Biochemist: Our starting design is a 77-residue minibinder against WD repeat-containing protein 26.

The target sequence is: IQEDHPIMTFSVSKDDRLALINVATQGVHLWDLHERALVRKYQGITQGLYTIHSCFGGPNEDFVASGSEDHKVYVWHRKQEQPVAVLAGHTRAVSCVSWNPRVPSMLASASDDGTVRIWGPAPALPDGDPHARCPRAQT

The starting binder is: MYTEEEIKRLAEENPKAFIKALVSKNSLDALVAALYLYEMSEEDLERLRKAAEEVPDKKDRENALRLVKMAREVLRS

Predicted starting complex, target first:
Amino acid sequence: IQEDHPIMTFSVSKDDRLALINVATQGVHLWDLHERALVRKYQGITQGLYTIHSCFGGPNEDFVASGSEDHKVYVWHRKQEQPVAVLAGHTRAVSCVSWNPRVPSMLASASDDGTVRIWGPAPALPDGDPHARCPRAQT
Amino acid sequence: MYTEEEIKRLAEENPKAFIKALVSKNSLDALVAALYLYEMSEEDLERLRKAAEEVPDKKDRENALRLVKMAREVLRS
Repeated sequence: IQEDHPIMTFSVSKDDRLALINVATQGVHLWDLHERALVRKYQGITQGLYTIHSCFGGPNEDFVASGSEDHKVYVWHRKQEQPVAVLAGHTRAVSCVSWNPRVPSMLASASDDGTVRIWGPAPALPDGDPHARCPRAQT
Repeated sequence: MYTEEEIKRLAEENPKAFIKALVSKNSLDALVAALYLYEMSEEDLERLRKAAEEVPDKKDRENALRLVKMAREVLRS
């Protein structure tokens, strides 16, 4: 496998068949390791010279997520170049993402803004006053 | 804003609200909606496409239509 620009990071799929490669100035590329072929170039992300990590996730590892220098998290379906979601909230570059393998709707991201964010559905637990929601108080 | 069950229920009961979540600036709802889009049937995707046509903001309408079309392409592949 050969890229024409510096490789910043890489990730391998659970079945060891596919690799995600964050390529300086170019973005996130998908390679088939068995066929040694470039499969797809994912669009939308800002990948300069920062170390930006990407990962597989979602149901059946059919999705791809990456951080981005534009402060957003990008999510693609593995077979498609255009993002299915662009997650805003961080205030500086997003360097790392991690997809929960047991909860496909849950994704974490880490940023130069000093935070880790959890992306996913609202919890089923009540919000607001903790005392009103305490199980022991409500027996 | 929405639990996972609530998002899934929206797809069936209120396609316009699901589309609003899908293209929302509130990224929590957008992720869950986008993932669920790829679990839907052809019939469900057609209902969402019709709802997307009615989105008033041109940019959001085009994005919603594109996202539904993308999921439909994977379903048919």

How does it sit?

Structural biologist: All structures and binding outcomes here are computed, and none has been measured. The binder's third helix lies across the target's strands. Its Leu31 meets target Val75, Leu87, Leu107 and Trp119, and its Leu35 meets target Phe63, Trp99 and Ser105. Its Tyr38 rests against target Phe63, His77 and Val84 and hydrogen-bonds to Gln80. From the fifth helix, binder Leu67, Met70 and Val74 cover the target around His77, Gln80 and Val84, while the binder's N-terminus follows the target loop at Pro121 and Ala122.

Biochemist: What does Met1Gly/Tyr2Lys/Ser27Pro do to the binder?

Structural biologist: Predicted binding is improved, and this design becomes the current lead. Pro27 keeps the serine's contact with target Trp119 but gives up Leu87 and a hydrogen bond to the Ala88 backbone. Binder positions 1 and 2 meet target Ala122 as before. These contacts don't explain the gain or single out an edit.

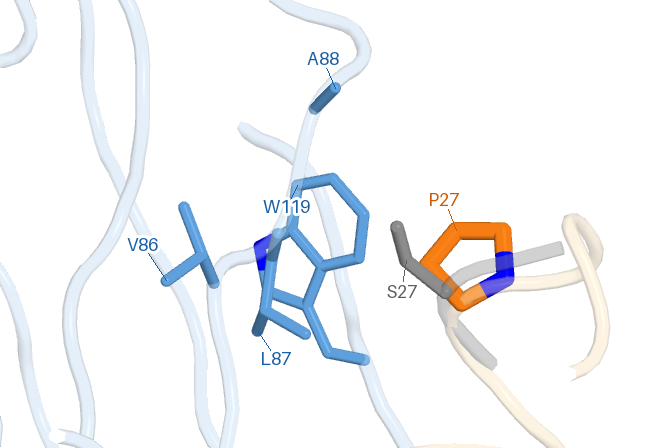
Ser27Pro, with the old side chain in gray, the new one in orange, and target Leu87, Ala88 and Trp119 in blue. Throughout, dashed lines are the polar contacts of just the one model drawn; the text counts only contacts that most of the models share.

Biochemist: What about Thr3Trp/Leu28Lys/Glu39Tyr on that lead?

Structural biologist: Predicted binding is about unchanged, so the lead stays. Binder position 3 moves from target Ala122 to Pro121, and position 28 from target Trp119 to Gly120. Glu39 only grazes target Pro59, whereas the tyrosine lies against Pro59 and Phe63 and hydrogen-bonds to Asp62. Losses may offset that, since binder Lys2 and Glu4 let go of target Ala122 and Pro121, respectively.

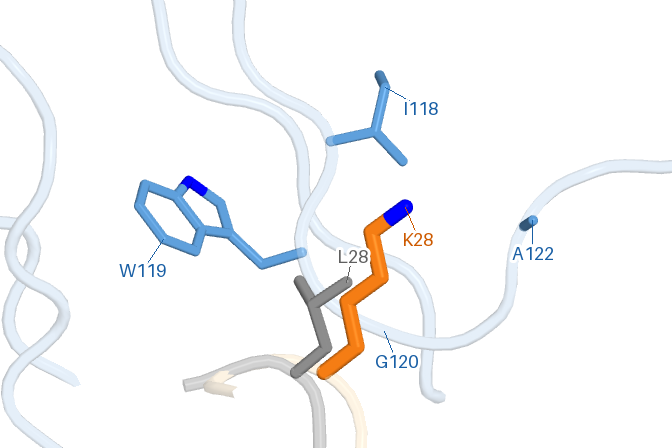
Leu28Lys near target Trp119, Gly120 and Ala122.

Biochemist: And Pro27Ser alone, restoring the serine?

Structural biologist: It comes out about level in the prediction, and proline stays. Serine loses the contact with target Trp119 and finds no stable partner, which suggests that proline contributes little to the earlier gain.

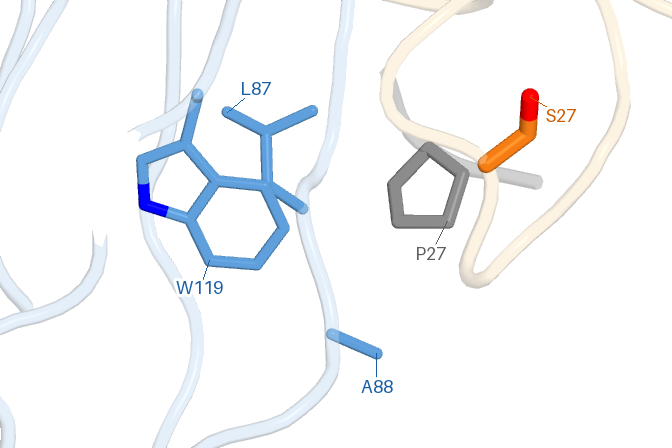
Pro27Ser beside target Leu87, Ala88 and Trp119.

Biochemist: How does Leu35Phe/Tyr38Arg/Val74Ala fare?

Structural biologist: That design is far less likely to bind, by the model. It cannot be placed reliably, so there are no new contacts to read. The original residues cover the target around Phe63, His77 and Trp99. Extra bulk, a charge on an aromatic patch and a shortened side chain could each disturb that fit.

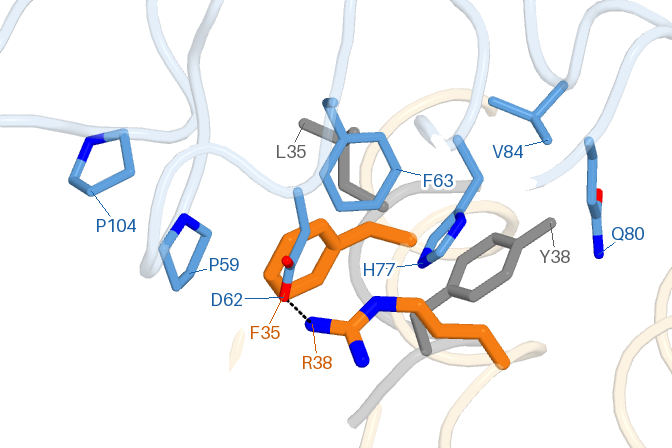
Leu35Phe/Tyr38Arg with target Pro59, Phe63, His77, Gln80 and Val84.

Biochemist: What happens with Lys2Tyr/Leu67Val/Ser77Gln?

Structural biologist: Predicted affinity decreases. Binder position 2 keeps its backbone bond to target Ala122, and position 77 still only brushes target Lys79. The shorter Val67 nearly loses target Val84, although binder Met70 now reaches it. Looser packing at 67 is a plausible cause, but the edit isn't isolated.

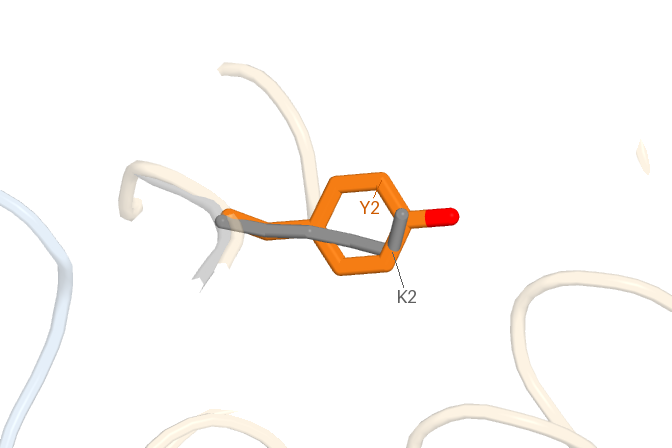
Lys2Tyr, with no target residue near enough to draw.

Biochemist: And Thr3Val/Val32Leu/Tyr38Ser?

Structural biologist: The modelled interface deteriorates sharply. Ser38 keeps target Phe63 but loses His77, Val84 and the Gln80 hydrogen bond. The pose shifts: Leu32 meets target Ser105 instead of Gly120 and Pro121, Val3 moves from target Ala122 to Pro121, and binder Lys2 loses its backbone bond. Removing the aromatic ring probably matters, though the other edits may share the blame.

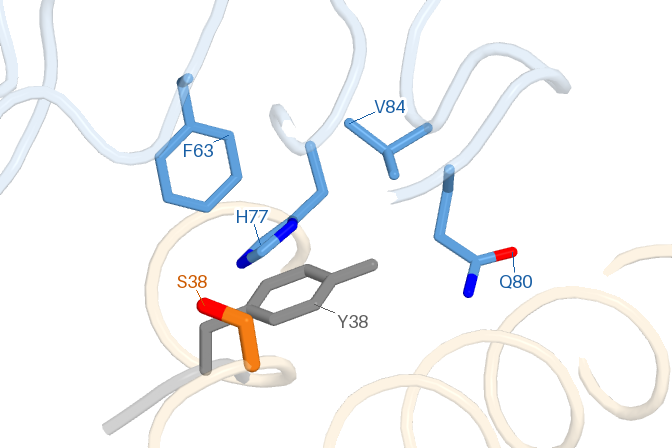
Tyr38Ser facing target Phe63, His77, Gln80 and Val84.

Biochemist: What does Val74Ser do by itself?

Structural biologist: Predicted binding is greatly reduced. Valine fits against target His77 and Gln80. Serine replaces that packing with a hydrogen bond to Gln80, while binder Tyr38 loses its own bond to that residue. The new polar contact appears to be poor compensation for both losses.

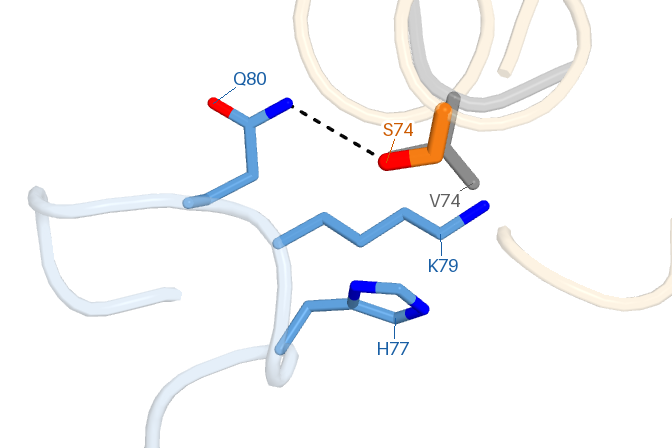
Val74Ser beside target His77, Lys79 and Gln80.

Biochemist: How about Glu4His, in the first helix?

Structural biologist: It comes out behind in the prediction. Glutamate hydrogen-bonds to target Ser105 and leans on Pro121, while histidine only skims Ser105. The flexible carboxylate side chain probably reaches that partner more easily than a ring can.

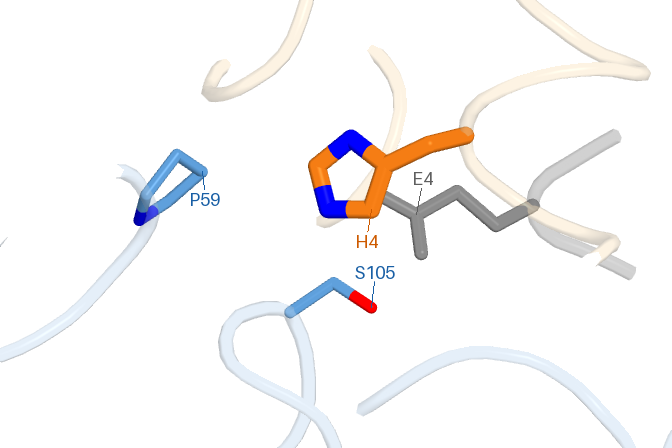
Glu4His near target Pro59 and Ser105, with the old binder laid onto the new pose.

Biochemist: And Leu67Phe?

Structural biologist: Predicted affinity decreases steeply. Leucine sits against target Val84, but phenylalanine makes only glancing contact with Pro83 and Val84. Binder Thr3 also loses target Ala122, and binder Tyr38 its bond to target Gln80. Both side chains are hydrophobic, so shape seems to matter here.

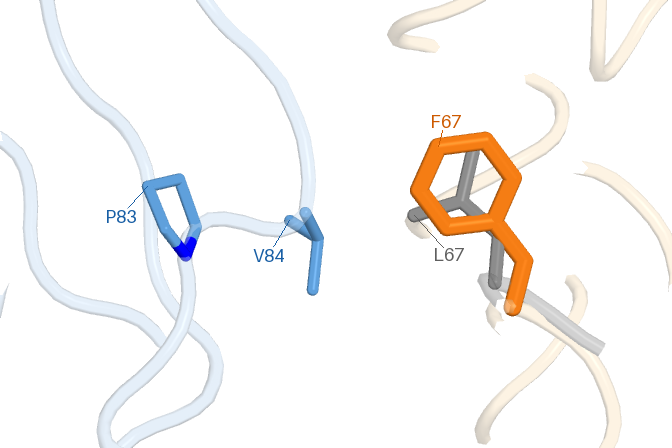
Leu67Phe next to target Pro83 and Val84.

Biochemist: What about reversing a charge with Arg66Glu?

Structural biologist: By the model, this design is less likely to bind. Arginine lightly touches target Gln82 and Pro83, and glutamate has no lasting contact. Binder Val74 gains target Lys79, but binder Tyr38 again loses its bond to target Gln80, so the cost may be indirect.

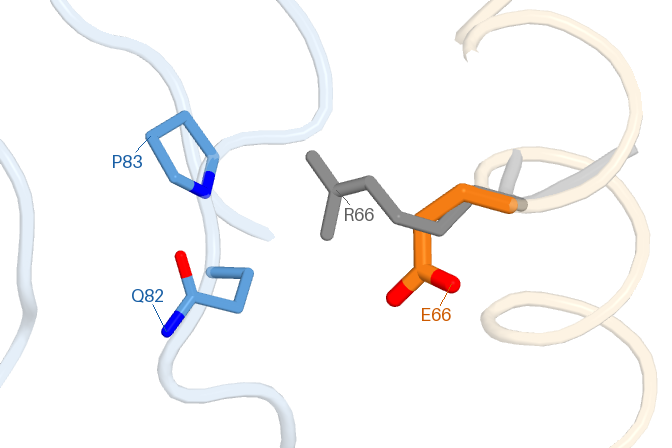
Arg66Glu near target Gln82 and Pro83.

Biochemist: How does Glu39Arg/Leu67Arg/Glu73Lys compare?

Structural biologist: It falls far behind the current lead in the prediction. Binder positions 39 and 73 stay at the fringe, while Arg67 swaps packing against target Val84 for a hydrogen bond to its backbone. Binder Tyr36 and Tyr38 gain packing with target Pro59 and Gln80, and binder Thr3 loses target Ala122. The edits are mixed, but each replacement of Leu67 so far loosens its fit against target Val84.

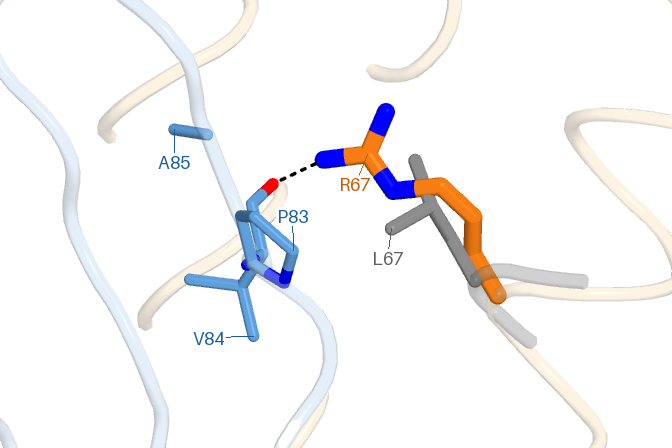
Leu67Arg beside target Pro83, Val84 and Ala85.

Biochemist: And Tyr38Val alone?

Structural biologist: Predicted binding is much reduced. Valine still meets target Phe63 and His77, but it misses Val84 and has no hydroxyl for Gln80. Binder Met70 also loses target Gln80 and Gln82, and binder Val32 loses target Gly120. Tyrosine's reach seems to help seat other parts of the interface.

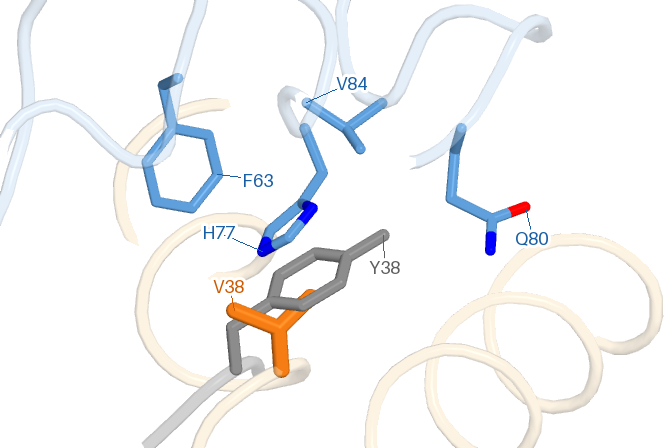
Tyr38Val facing target Phe63, His77, Gln80 and Val84.

Biochemist: What does Lys2Tyr do on its own?

Structural biologist: Predicted affinity increases, making this the current lead, with Gly1 and Pro27 retained. Either residue forms the same backbone hydrogen bond with target Ala122, so the contacts don't show why. The result does point to the other edits as the trouble in Lys2Tyr/Leu67Val/Ser77Gln.

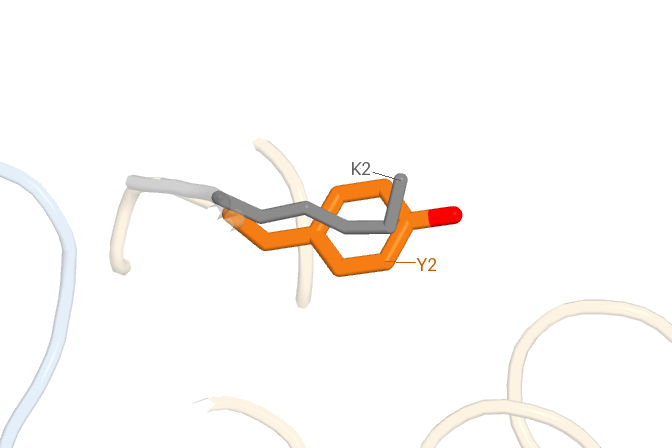
Lys2Tyr, with no target residue within drawing distance.

Biochemist: And Leu28Ser on that background?

Structural biologist: The modelled interface improves, and the edit joins the current lead. Leucine rests against target Trp119, whereas serine nestles against Gly120 and hydrogen-bonds to its backbone. Glycine leaves its backbone accessible, which may suit a small polar partner.

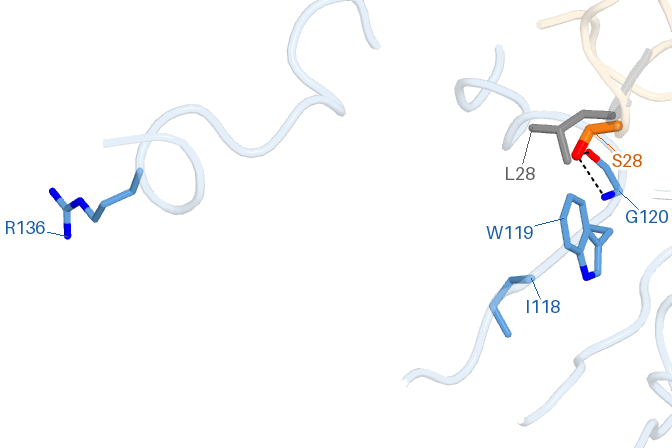
Leu28Ser near target Ile118, Trp119 and Gly120.

Biochemist: What about Pro27Phe?

Structural biologist: Predicted binding is essentially unchanged, so proline stays. In this lead it already touches target Leu87 and Trp119. Phenylalanine adds target Ala88, but covering more surface brings no evident benefit.

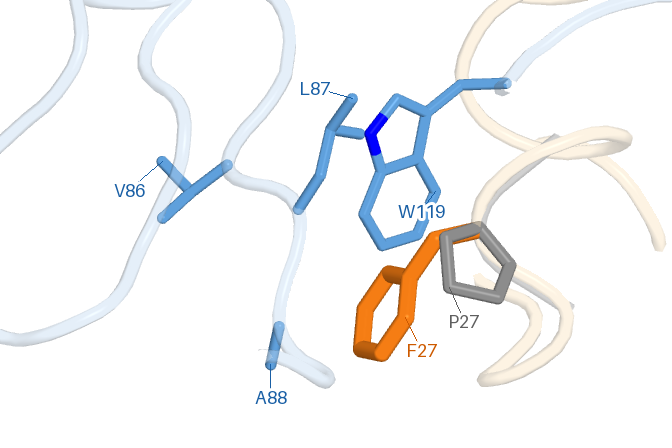
Pro27Phe beside target Leu87, Ala88 and Trp119.

Biochemist: And Pro27Asp/Ser28Asn/Arg47Lys?

Structural biologist: The prediction puts it about even, and the lead stands. Asp27 keeps target Leu87 and trades Trp119 for a hydrogen bond to the Ala88 backbone. Asn28 loses serine's packing but preserves the bond to target Gly120, which may be enough. Binder position 47 has no consistent contact either way.

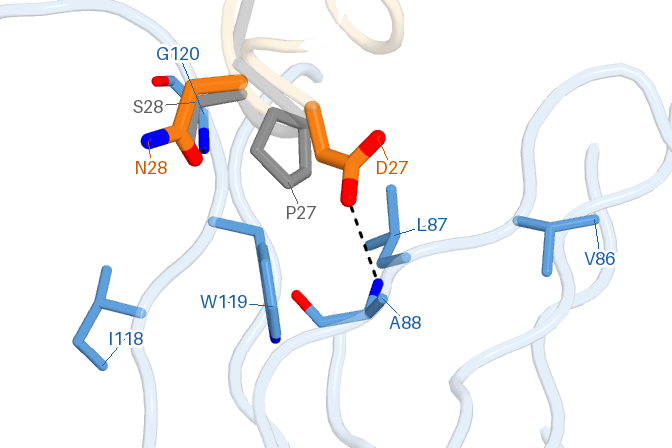
Pro27Asp/Ser28Asn with target Leu87, Ala88, Trp119 and Gly120.

Biochemist: Which design is best overall?

Structural biologist: The one carrying Met1Gly/Ser27Pro/Leu28Ser, with Tyr2 restored. It comes out far ahead of the start in the prediction, with a confidently modelled interface. Of those three edits, only Leu28Ser shows a benefit in isolation.

Its sequence is: GYTEEEIKRLAEENPKAFIKALVSKNPSDALVAALYLYEMSEEDLERLRKAAEEVPDKKDRENALRLVKMAREVLRS

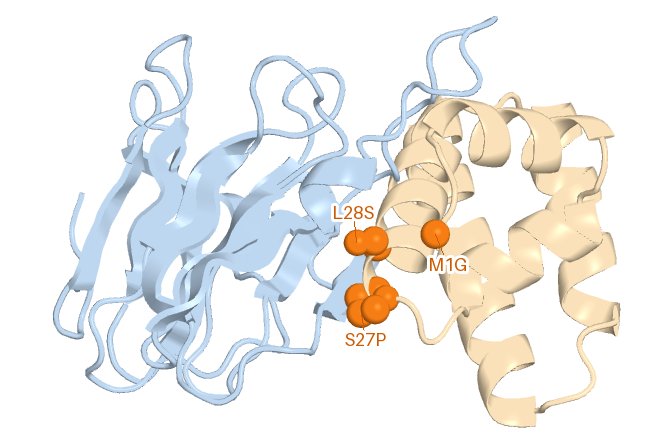
The whole final complex, with the target in pale blue, the binder in pale orange and side chains that differ from the start as orange spheres.

Biochemist: So what does this target want from a binder?

Structural biologist: The predictions favor a closely fitted nonpolar core. On the binder, that means tyrosine at 38, with its ring against target Phe63, His77 and Val84 and a hydrogen bond to Gln80, supported by leucine at 67 and valine at 74. Binder Leu31, Val32, Ala34, Leu35 and Met70 complete the surface, though none is tested alone.

At the binder's edges, they favor Tyr2, Glu4 for target Ser105, and a small polar residue at 28 for the backbone of target Gly120. Binder position 66 prefers arginine to glutamate, and in the final model it hydrogen-bonds to the backbone of target Pro83. Binder position 27 tolerates varied chemistry. The predictions argue against shrinking 38, changing leucine's shape at 67, or trading the packing at 67 or 74 for a hydrogen bond.